Client: The target is a nucleotidyl transferase AbiEii/AbiGii toxin family protein from a Deltaproteobacteria bacterium.

Target sequence: MAPLRFDRARIQDLLELAADRLDGEWLVIGGSAAAAWFATDRTTEDVDMIGLAGTQAERFALMELASEAGLPIEAVNSAADFFVRKIPDWRDQLVVLLQRRATIYRPTATLFLLLKIERLTAIDLGDCLALIEHCRTSSVPSGELVDRDRDRVRTRIAQLPVSADADLTTRRAALLAALD

Starting minibinder: SISFDEFIESRVRQIIKSAYKYSGIELKTEKDFEDFLNEMAKYAPDIDDEMFELLKKKFVEIIR

Computed backbone of the complex, before any changes:
């Protein structure tokens, strides 16, 4: 049985439904944010959305939205909220993606990278490198991932405990090289 | 239409998944889960003492 997959079009449809039906402010992250933003051919198995207020009502509303869309309730989830909230000044790292009844944000390039550096799987590294290239080559000035942002990400990587996993160490080195 | 028990169970499963997805941490035992939940509660506005105990109890039920 093939796993559930969201391509860009399906992600966009779901985000529009969320913006039309939910209240408040929401952040989409991970592979679905990548697909909706810089990685148009990216697919993902779930959609990570967090409510900015962090209430039980937001979590319940998201599960009800998933059910209404005919999706498993775990396919659209707020599981990442802790990892976002522990990043200093994370509320300064939000960019409006869609604004209707609810506002849906994407992360800045800085926040996107910061969420990936601890585990930094091969897929995560691919997303990070694609994002860095997107920011370098975009003809539309974004103001994102400028020198001070790159310094922040490099500093945070340097603060992580040294990993016994040689592959993770290599992937972090590749990310550091791309940030130069 | 979604019961409170289903809501709690889904949240526990989301916590387990996210711990692995974002940090590579596998939550295998009640102690693993409790330690992670203690750290999570510092940043999660909706985890009071009652919610904490509900999540922990549900985790134990799931891993049995």
């Amino acid at each position: 049985m093939a796993p559930l997959r969201f391509d860009r079009a399906r992600i966009q449809d779901l985000l529009e439904l969320a913006a039309d039906r939910l209240d408040g402010e929401w952040l989409v992250i991970g592979g679905s944010a990548a697909a909706a933003w810089f990685a148009t051919d990216r697919t993902t198995e779930d959609v990570d959305m967090i409510g900015l207020a962090g209430t039980q009502a937001e979590r319940f509303a998201l599960m009800e939205l998933a059910s209404e869309a005919g999706l498993p309730i775990e396919a659209v989830n707020s599981a990442a909220d802790f990892f976002v909230r522990k990043i200093p000044d994370w509320r300064d790292q939000l960019v409006v993606l869609l604004q209707r009844r609810a506002t849906i944000y994407r992360p800045t390039a800085t926040l996107f990278l910061l969420l990936k550096i601890e585990r930094l799987t091969a897929i995560d590294l691919g997303d990070c490198l694609a994002l860095i290239e997107h920011c370098r080559t975009s003809s539309v000035p974004s103001g994102e991932l400028v020198d001070r942002d790159r310094d922040r990400v490099r500093t945070r990587i340097a603060q992580l405990p040294v990993s016994a996993d040689a592959d993770l160490t290599t992937r972090r080195a590749a990310l550091l090289a791309a940030l130069d | 239409s979604i019961s409170f028990d289903e809501f709690i169970e889904s949240r526990v499963r989301q916590i387990i998944k996210s711990a692995y997805k974002y940090s590579g941490i596998e939550l295998k035992t009640e102690k693993d889960f409790e330690d992670f939940l203690n750290e999570m509660a510092k940043y999660a506005p909706d985890i009071d003492d009652e919610m904490f105990e509900l999540l922990k109890k549900k985790f134990v039920e799931i891993i049995r």

Consultant: Every structure and binding effect I describe is a computational prediction, not a measurement.

Client: What does p.Arg11Lys do in the binder's first helix?

Consultant: Predicted affinity falls, so Arg11 stays. Arginine lies against target Arg59 despite their shared positive charge. Lysine keeps the charge conflict but loses the close contact, which suggests that arginine's flat guanidinium group offsets some of the repulsion.

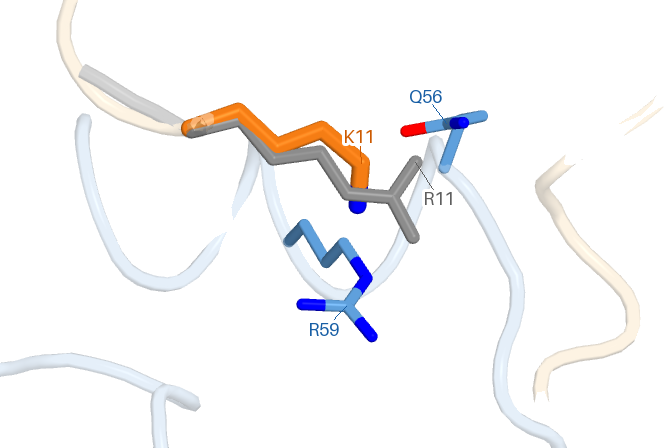
Binder p.Arg11Lys near target Gln56 and Arg59, with the old side chain gray, the new one orange and target residues blue, as in all close-ups. Throughout, dashed lines are the polar contacts of just the one model drawn; the text follows the consensus of the predictions, so the two can differ.

Client: What about p.Phe36Tyr in the second helix together with p.Met51Phe in the third?

Consultant: The pair is predicted to be tolerated, without a gain, and is not kept. Either ring at binder position 36 meets target Phe82 and Phe83, and either residue at 51 rests against target Gln56. Binder Gln14 and Ser18 gain hydrogen bonds, while other contacts slip away.

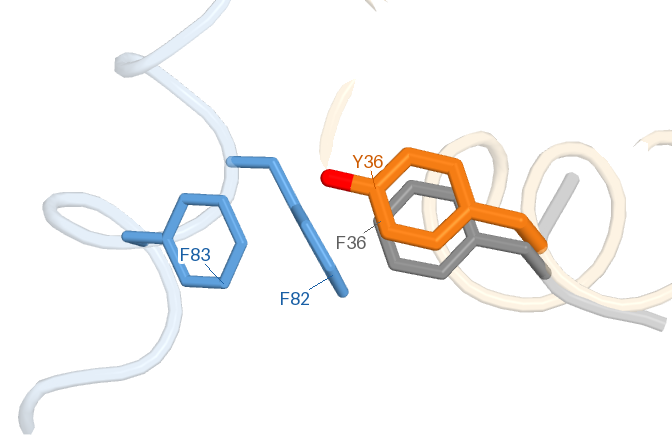
Binder p.Phe36Tyr beside target Phe82 and Phe83.

Client: And p.Phe7Met, in the first helix?

Consultant: Computed binding holds level, so the parent, our best design so far, stays. Methionine gives up the ring's contact with target Arg59 but still covers target Phe60 and Met63. A flexible hydrophobic chain apparently serves this nonpolar patch about as well.

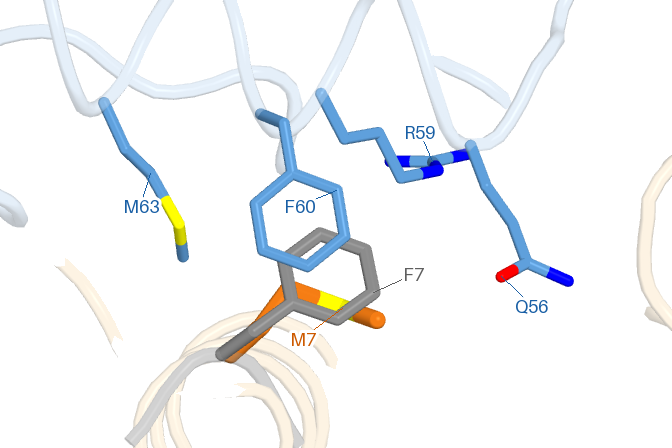
Binder p.Phe7Met with target Gln56, Arg59, Phe60 and Met63.

Client: How does p.Ala44Met fare, in the loop after the second helix?

Consultant: Predicted affinity rises, and this variant becomes the parent. Alanine makes no lasting contact, whereas methionine reaches target Asp81 and Phe82. Covering more of the Phe82 ring plausibly outweighs the contacts lost by binder Ile2, Ser10 and Gln14.

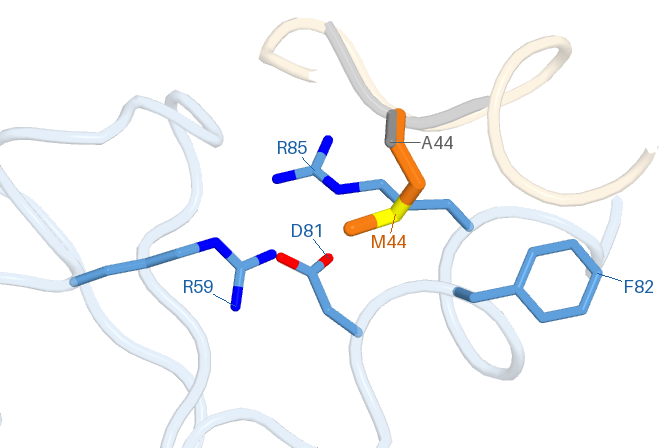
Binder p.Ala44Met amid target Arg59, Asp81, Phe82 and Arg85.

Client: What happens with p.Tyr20Met in the first helix?

Consultant: The modelled interaction is about as strong as before, and Tyr20 stays. Tyrosine leans on target Arg119 and hydrogen-bonds to it through both side chain and backbone. Methionine retains only the backbone bond. The ring may be dispensable, or new contacts from binder Gln14, Ser18 and Ser23 may compensate.

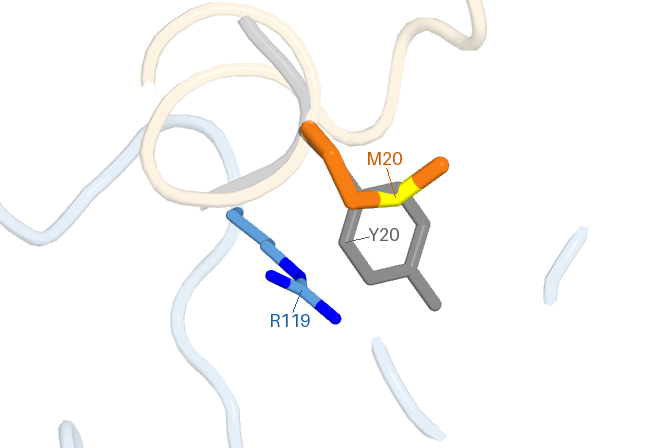
Binder p.Tyr20Met next to target Arg119.

Client: And p.Ser10Gly, in the same helix?

Consultant: It is predicted to be advantageous, and Gly10 joins Met44 in the parent. Serine only grazes target Met63 and Ile73, as does glycine, which also brushes target Glu74. Elsewhere, binder Ile2 gains contact and a backbone hydrogen bond with target Glu64, and binder Arg11 reaches target Met63, though Ser18 and Met44 lose some contact. Glycine usually destabilizes helices, but here it may let the helix settle more snugly.

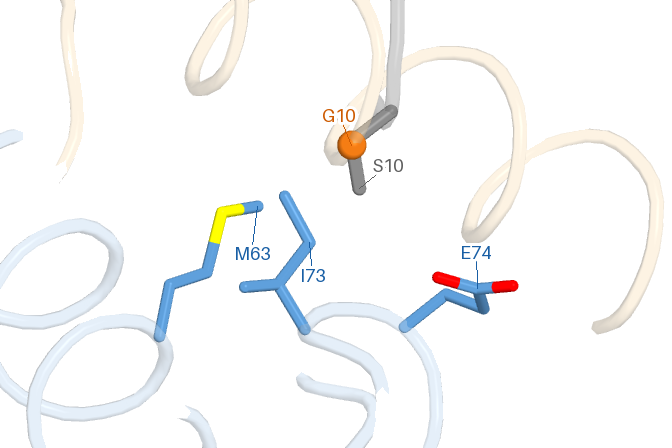
Binder p.Ser10Gly facing target Met63, Ile73 and Glu74.

Client: What does the polar substitution p.Met44Gln do?

Consultant: Predicted affinity hardly moves, and methionine stays. Glutamine preserves the contact with target Phe82 and adds hydrogen bonds to target Asp81 and the backbone of Ala79. Such bonds replace ones to water, which may be why they bring no net gain. Binder Gln14 also loses a hydrogen bond to target Ser78.

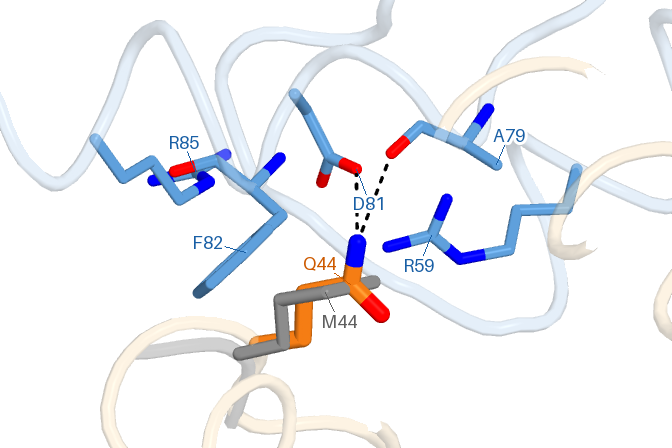
Binder p.Met44Gln with target Arg59, Ala79, Asp81, Phe82 and Arg85.

Client: What about p.Met51Phe on its own?

Consultant: Computed binding goes down, so it is dropped. Both side chains touch target Gln56, but among shifts elsewhere, binder Gln14 loses hydrogen bonds to the backbone of target Ile73 and Ser78. The local contact does not explain the result. The earlier neutral outcome involved another parent and an accompanying substitution, so the cost may depend on context.

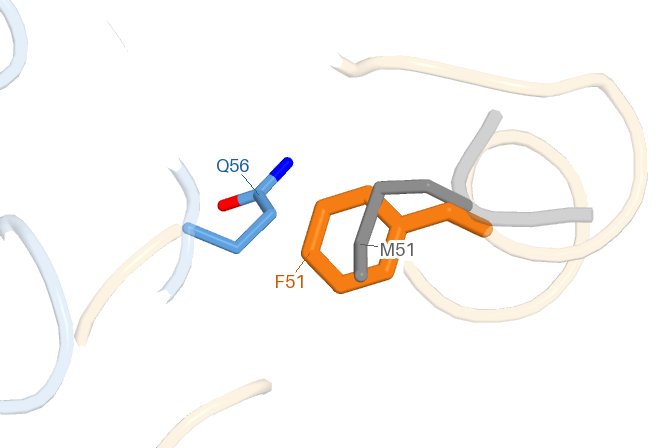
Binder p.Met51Phe against target Gln56.

Client: How do p.Ala19Leu in the first helix and p.Tyr43Phe in the second do together?

Consultant: The pair is computed to be unfavorable, and neither is kept. Phe43 preserves tyrosine's contacts with target Phe82, Arg85 and Lys86. Leu19 presses against target Phe83, which alanine only skims, while binder Phe36 loses that ring and binder Ser18 loses its hydrogen bond to the target Ala80 backbone. Crowding is plausible, but this variant cannot separate the substitutions.

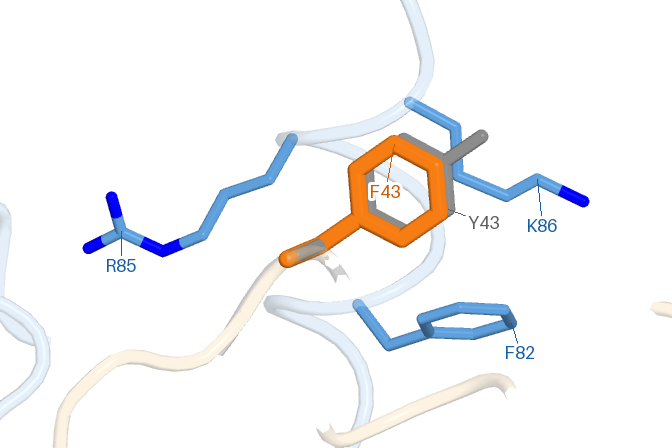
Binder p.Tyr43Phe beside target Phe82, Arg85 and Lys86.

Client: And p.Tyr43Leu alone?

Consultant: It is predicted to be tolerated, no more, so tyrosine stays. Leucine keeps target Phe82 and Lys86 but lets go of Arg85, which binder Met44 now touches. Nonpolar bulk seems sufficient here, without a ring or hydroxyl.

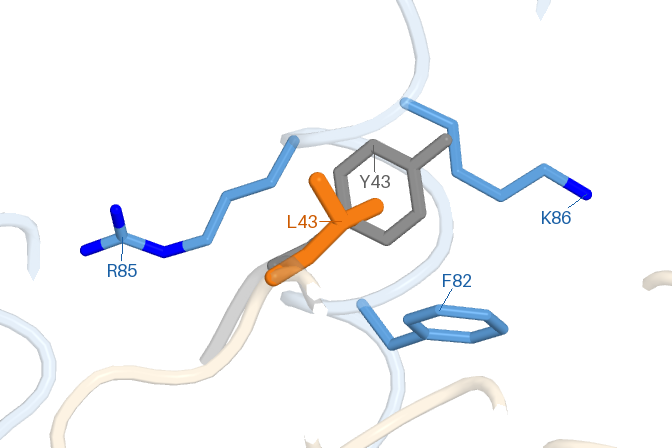
Binder p.Tyr43Leu with target Phe82, Arg85 and Lys86.

Client: What comes of p.Arg11Glu with p.Gln14Phe, both in the first helix?

Consultant: Predicted affinity falls sharply, and the parent stands. Glu11 turns the charge conflict with target Arg59 into a salt bridge. However, Gln14 hydrogen-bonds to the backbone of target Ile73, Val76 and Ser78, and to the Ser78 side chain. Phenylalanine can do none of that, and merely lies against target Met63, Ile73, Glu74 and Asn77. Binder Ser18 also loses its bonds to target Asn77 and Ala80, gaining one to Ala79. I suspect the broken polar network, though neither substitution is isolated.

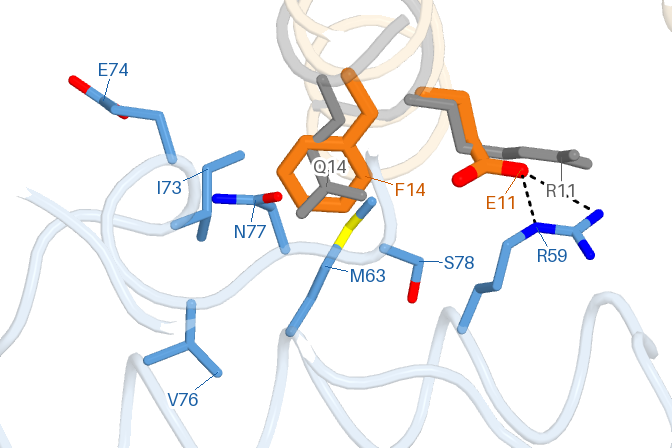
Binder p.Gln14Phe and p.Arg11Glu with target Arg59, Met63, Ile73, Glu74, Val76, Asn77 and Ser78.

Client: What about p.Glu6Thr with p.Phe7Met?

Consultant: Computed binding is essentially unchanged, and neither goes forward. Binder position 6 only brushes target Ile73 either way. Met7 leaves target Gln56 and Arg59 and picks up Glu64, while holding Phe60 and Met63. As before, covering that hydrophobic patch seems to be what counts.

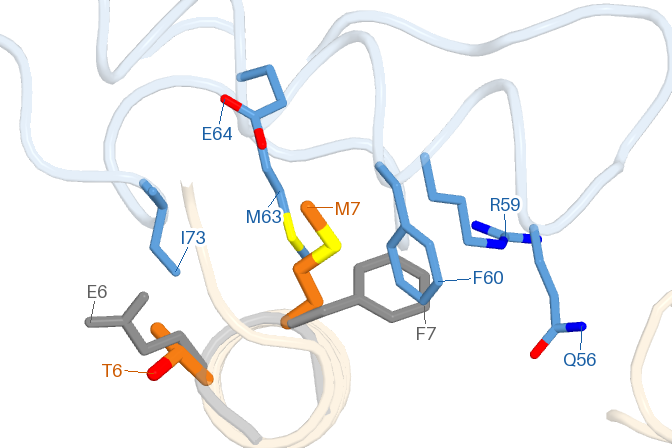
Binder p.Phe7Met and p.Glu6Thr near target Gln56, Arg59, Phe60, Met63, Glu64 and Ile73.

Client: And p.Lys17Arg, farther along that helix?

Consultant: The modelled interaction gets neither stronger nor weaker, so Lys17 stays. In the parent, lysine only skirts target Asp46, Glu74 and Asn77, whereas arginine forms a salt bridge with that aspartate. Lysine makes the same bridge in many other variants, so arginine probably adds little.

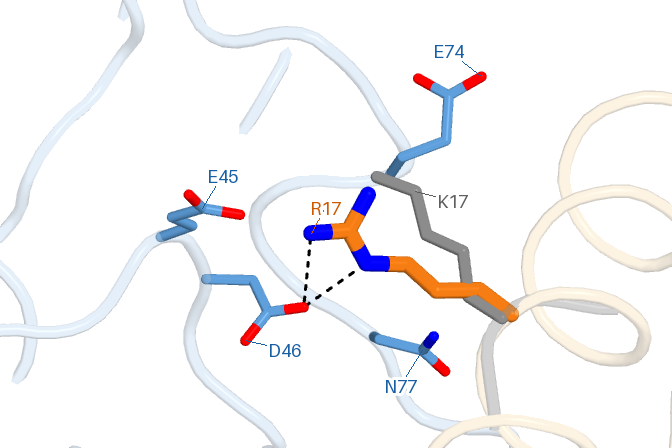
Binder p.Lys17Arg with target Glu45, Asp46, Glu74 and Asn77.

Client: What does p.Asp46Asn do in the binder's loop?

Consultant: It is predicted to be damaging and is discarded. The binder's Asp46 nestles against target Gly54, Thr55, Gln56 and Arg59, forming a salt bridge with the arginine. Asparagine is similar in size but neutral, and keeps no stable contact at all. The charge seems to hold this residue against the target.

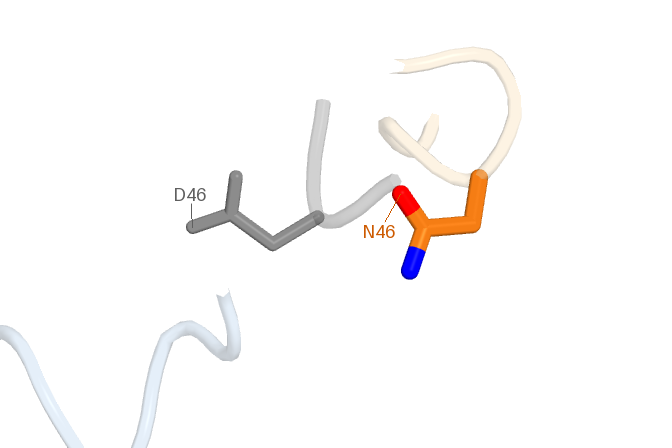
Binder p.Asp46Asn, with the old binder laid onto the new pose and no target residue close enough to draw.

Client: How about p.Arg13His in the first helix?

Consultant: Predicted affinity stays about the same, as the parent is left in place. Arginine touches target Glu74, while the shorter histidine has no lasting partner. That contact appears to contribute little.

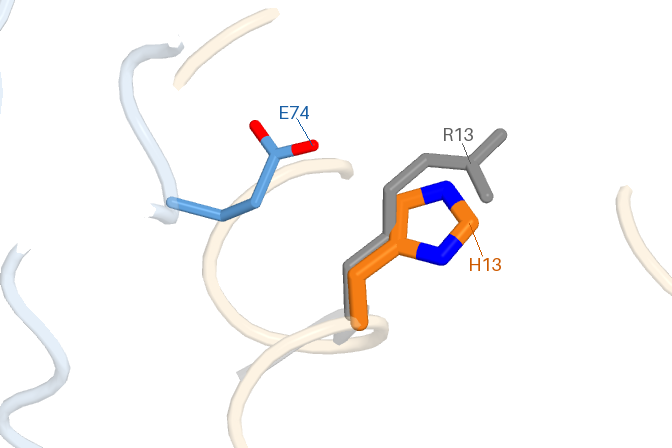
Binder p.Arg13His near target Glu74.

Client: And p.Ala19Val?

Consultant: The modelled interaction gets weaker, so alanine stays. Like leucine, valine makes fuller contact with target Phe83, and again binder Ser18 loses its hydrogen bond to the target Ala80 backbone. Binder Gln14 also loses its bond to target Ile73. Both results suggest that bulk at position 19 disturbs the helix's polar contacts.

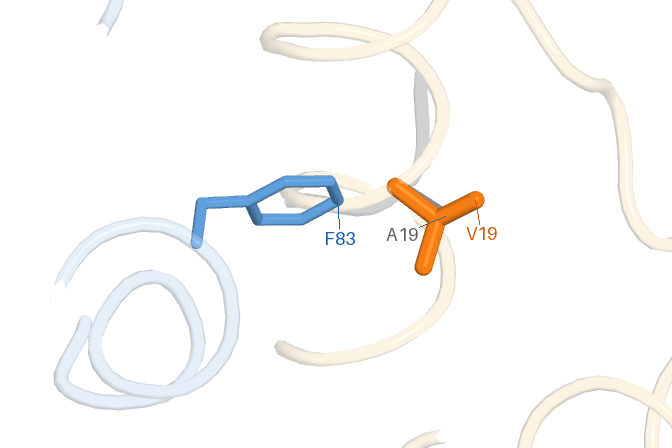
Binder p.Ala19Val against target Phe83.

Client: What about p.Ser1Ala at the N-terminus with p.Ser23Gly late in the first helix?

Consultant: The combination is computed to be neutral and is not kept. Binder position 1 just grazes target Glu64 either way. Ser23 rests on target Phe83, whereas glycine only skims Phe83 and Glu118. Binder Tyr20 and Lys21 lose backbone hydrogen bonds to target Arg119, perhaps offset by new contacts from binder Lys17, Ser18 and Met44.

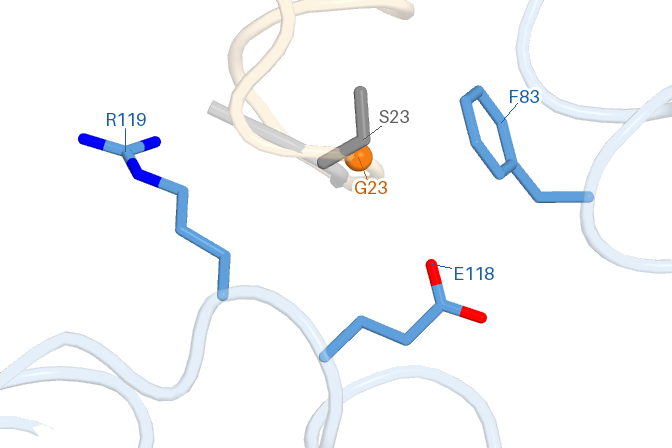
Binder p.Ser23Gly with target Phe83, Glu118 and Arg119.

Client: And p.Phe36His with p.Met44Val?

Consultant: Computed binding goes up, and both are carried forward. His36 keeps target Phe82 but gives up Phe83, while Val44 touches Phe82 as methionine does. Binder Asp46 gains a hydrogen bond to the target Gln56 backbone, and binder Lys17 bridges to target Asp46, though binder Arg13 and Lys21 lose contacts. The loop may sit better, but the contacts do not clearly explain the gain, and neither substitution can be credited alone.

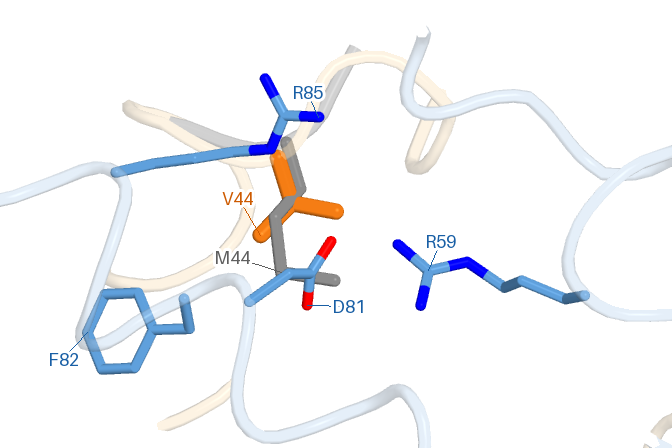
Binder p.Met44Val amid target Arg59, Asp81, Phe82 and Arg85.

Client: Which design comes out best overall?

Consultant: That last variant, which differs from the start by p.Ser10Gly, p.Phe36His and p.Ala44Val. Its predicted affinity is far above the starting design's, and its interface is modelled with confidence.

Final sequence: SISFDEFIEGRVRQIIKSAYKYSGIELKTEKDFEDHLNEMAKYVPDIDDEMFELLKKKFVEIIR

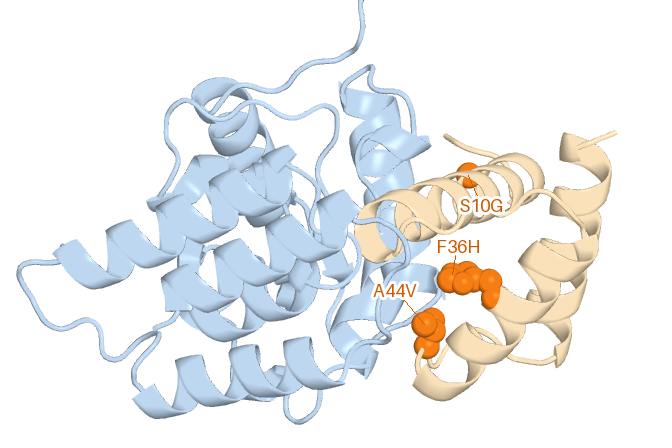
The whole final complex, with the target pale blue, the binder pale orange and side chains that differ from the start as orange spheres.

Client: So what does this target want from a binder?

Consultant: The predictions favor covering its hydrophobic patches while preserving the polar contacts around them. Binder Ile2 and Phe7 cover target Phe60 and Met63, with methionine also acceptable at 7. Binder His36, Glu39, Met40, Tyr43 and Val44 surround target Phe82. Leucine suffices at 43, and 44 does better with a side chain that reaches that ring. Binder Tyr22 contacts target Ile29, Ala80 and Phe83 and hydrogen-bonds to Asp48, though no variant probes it.

On the polar side, they favor keeping binder Gln14 and Ser18 hydrogen-bonded to the target stretch from Ile73 to Ala80, and a negative charge at binder 46 facing target Arg59. Positive side chains at binder 17 and 21 pair with target Asp46 and Asp48. Small residues suit binder 10 and 19: glycine and alanine, respectively.

They disfavor bulk at binder 19, neutralizing 46, lysine at 11, phenylalanine at 51 on its own, and especially Glu11 combined with Phe14. An added salt bridge or hydrogen bond need not raise predicted affinity, so judge each substitution by what happens across the whole interface.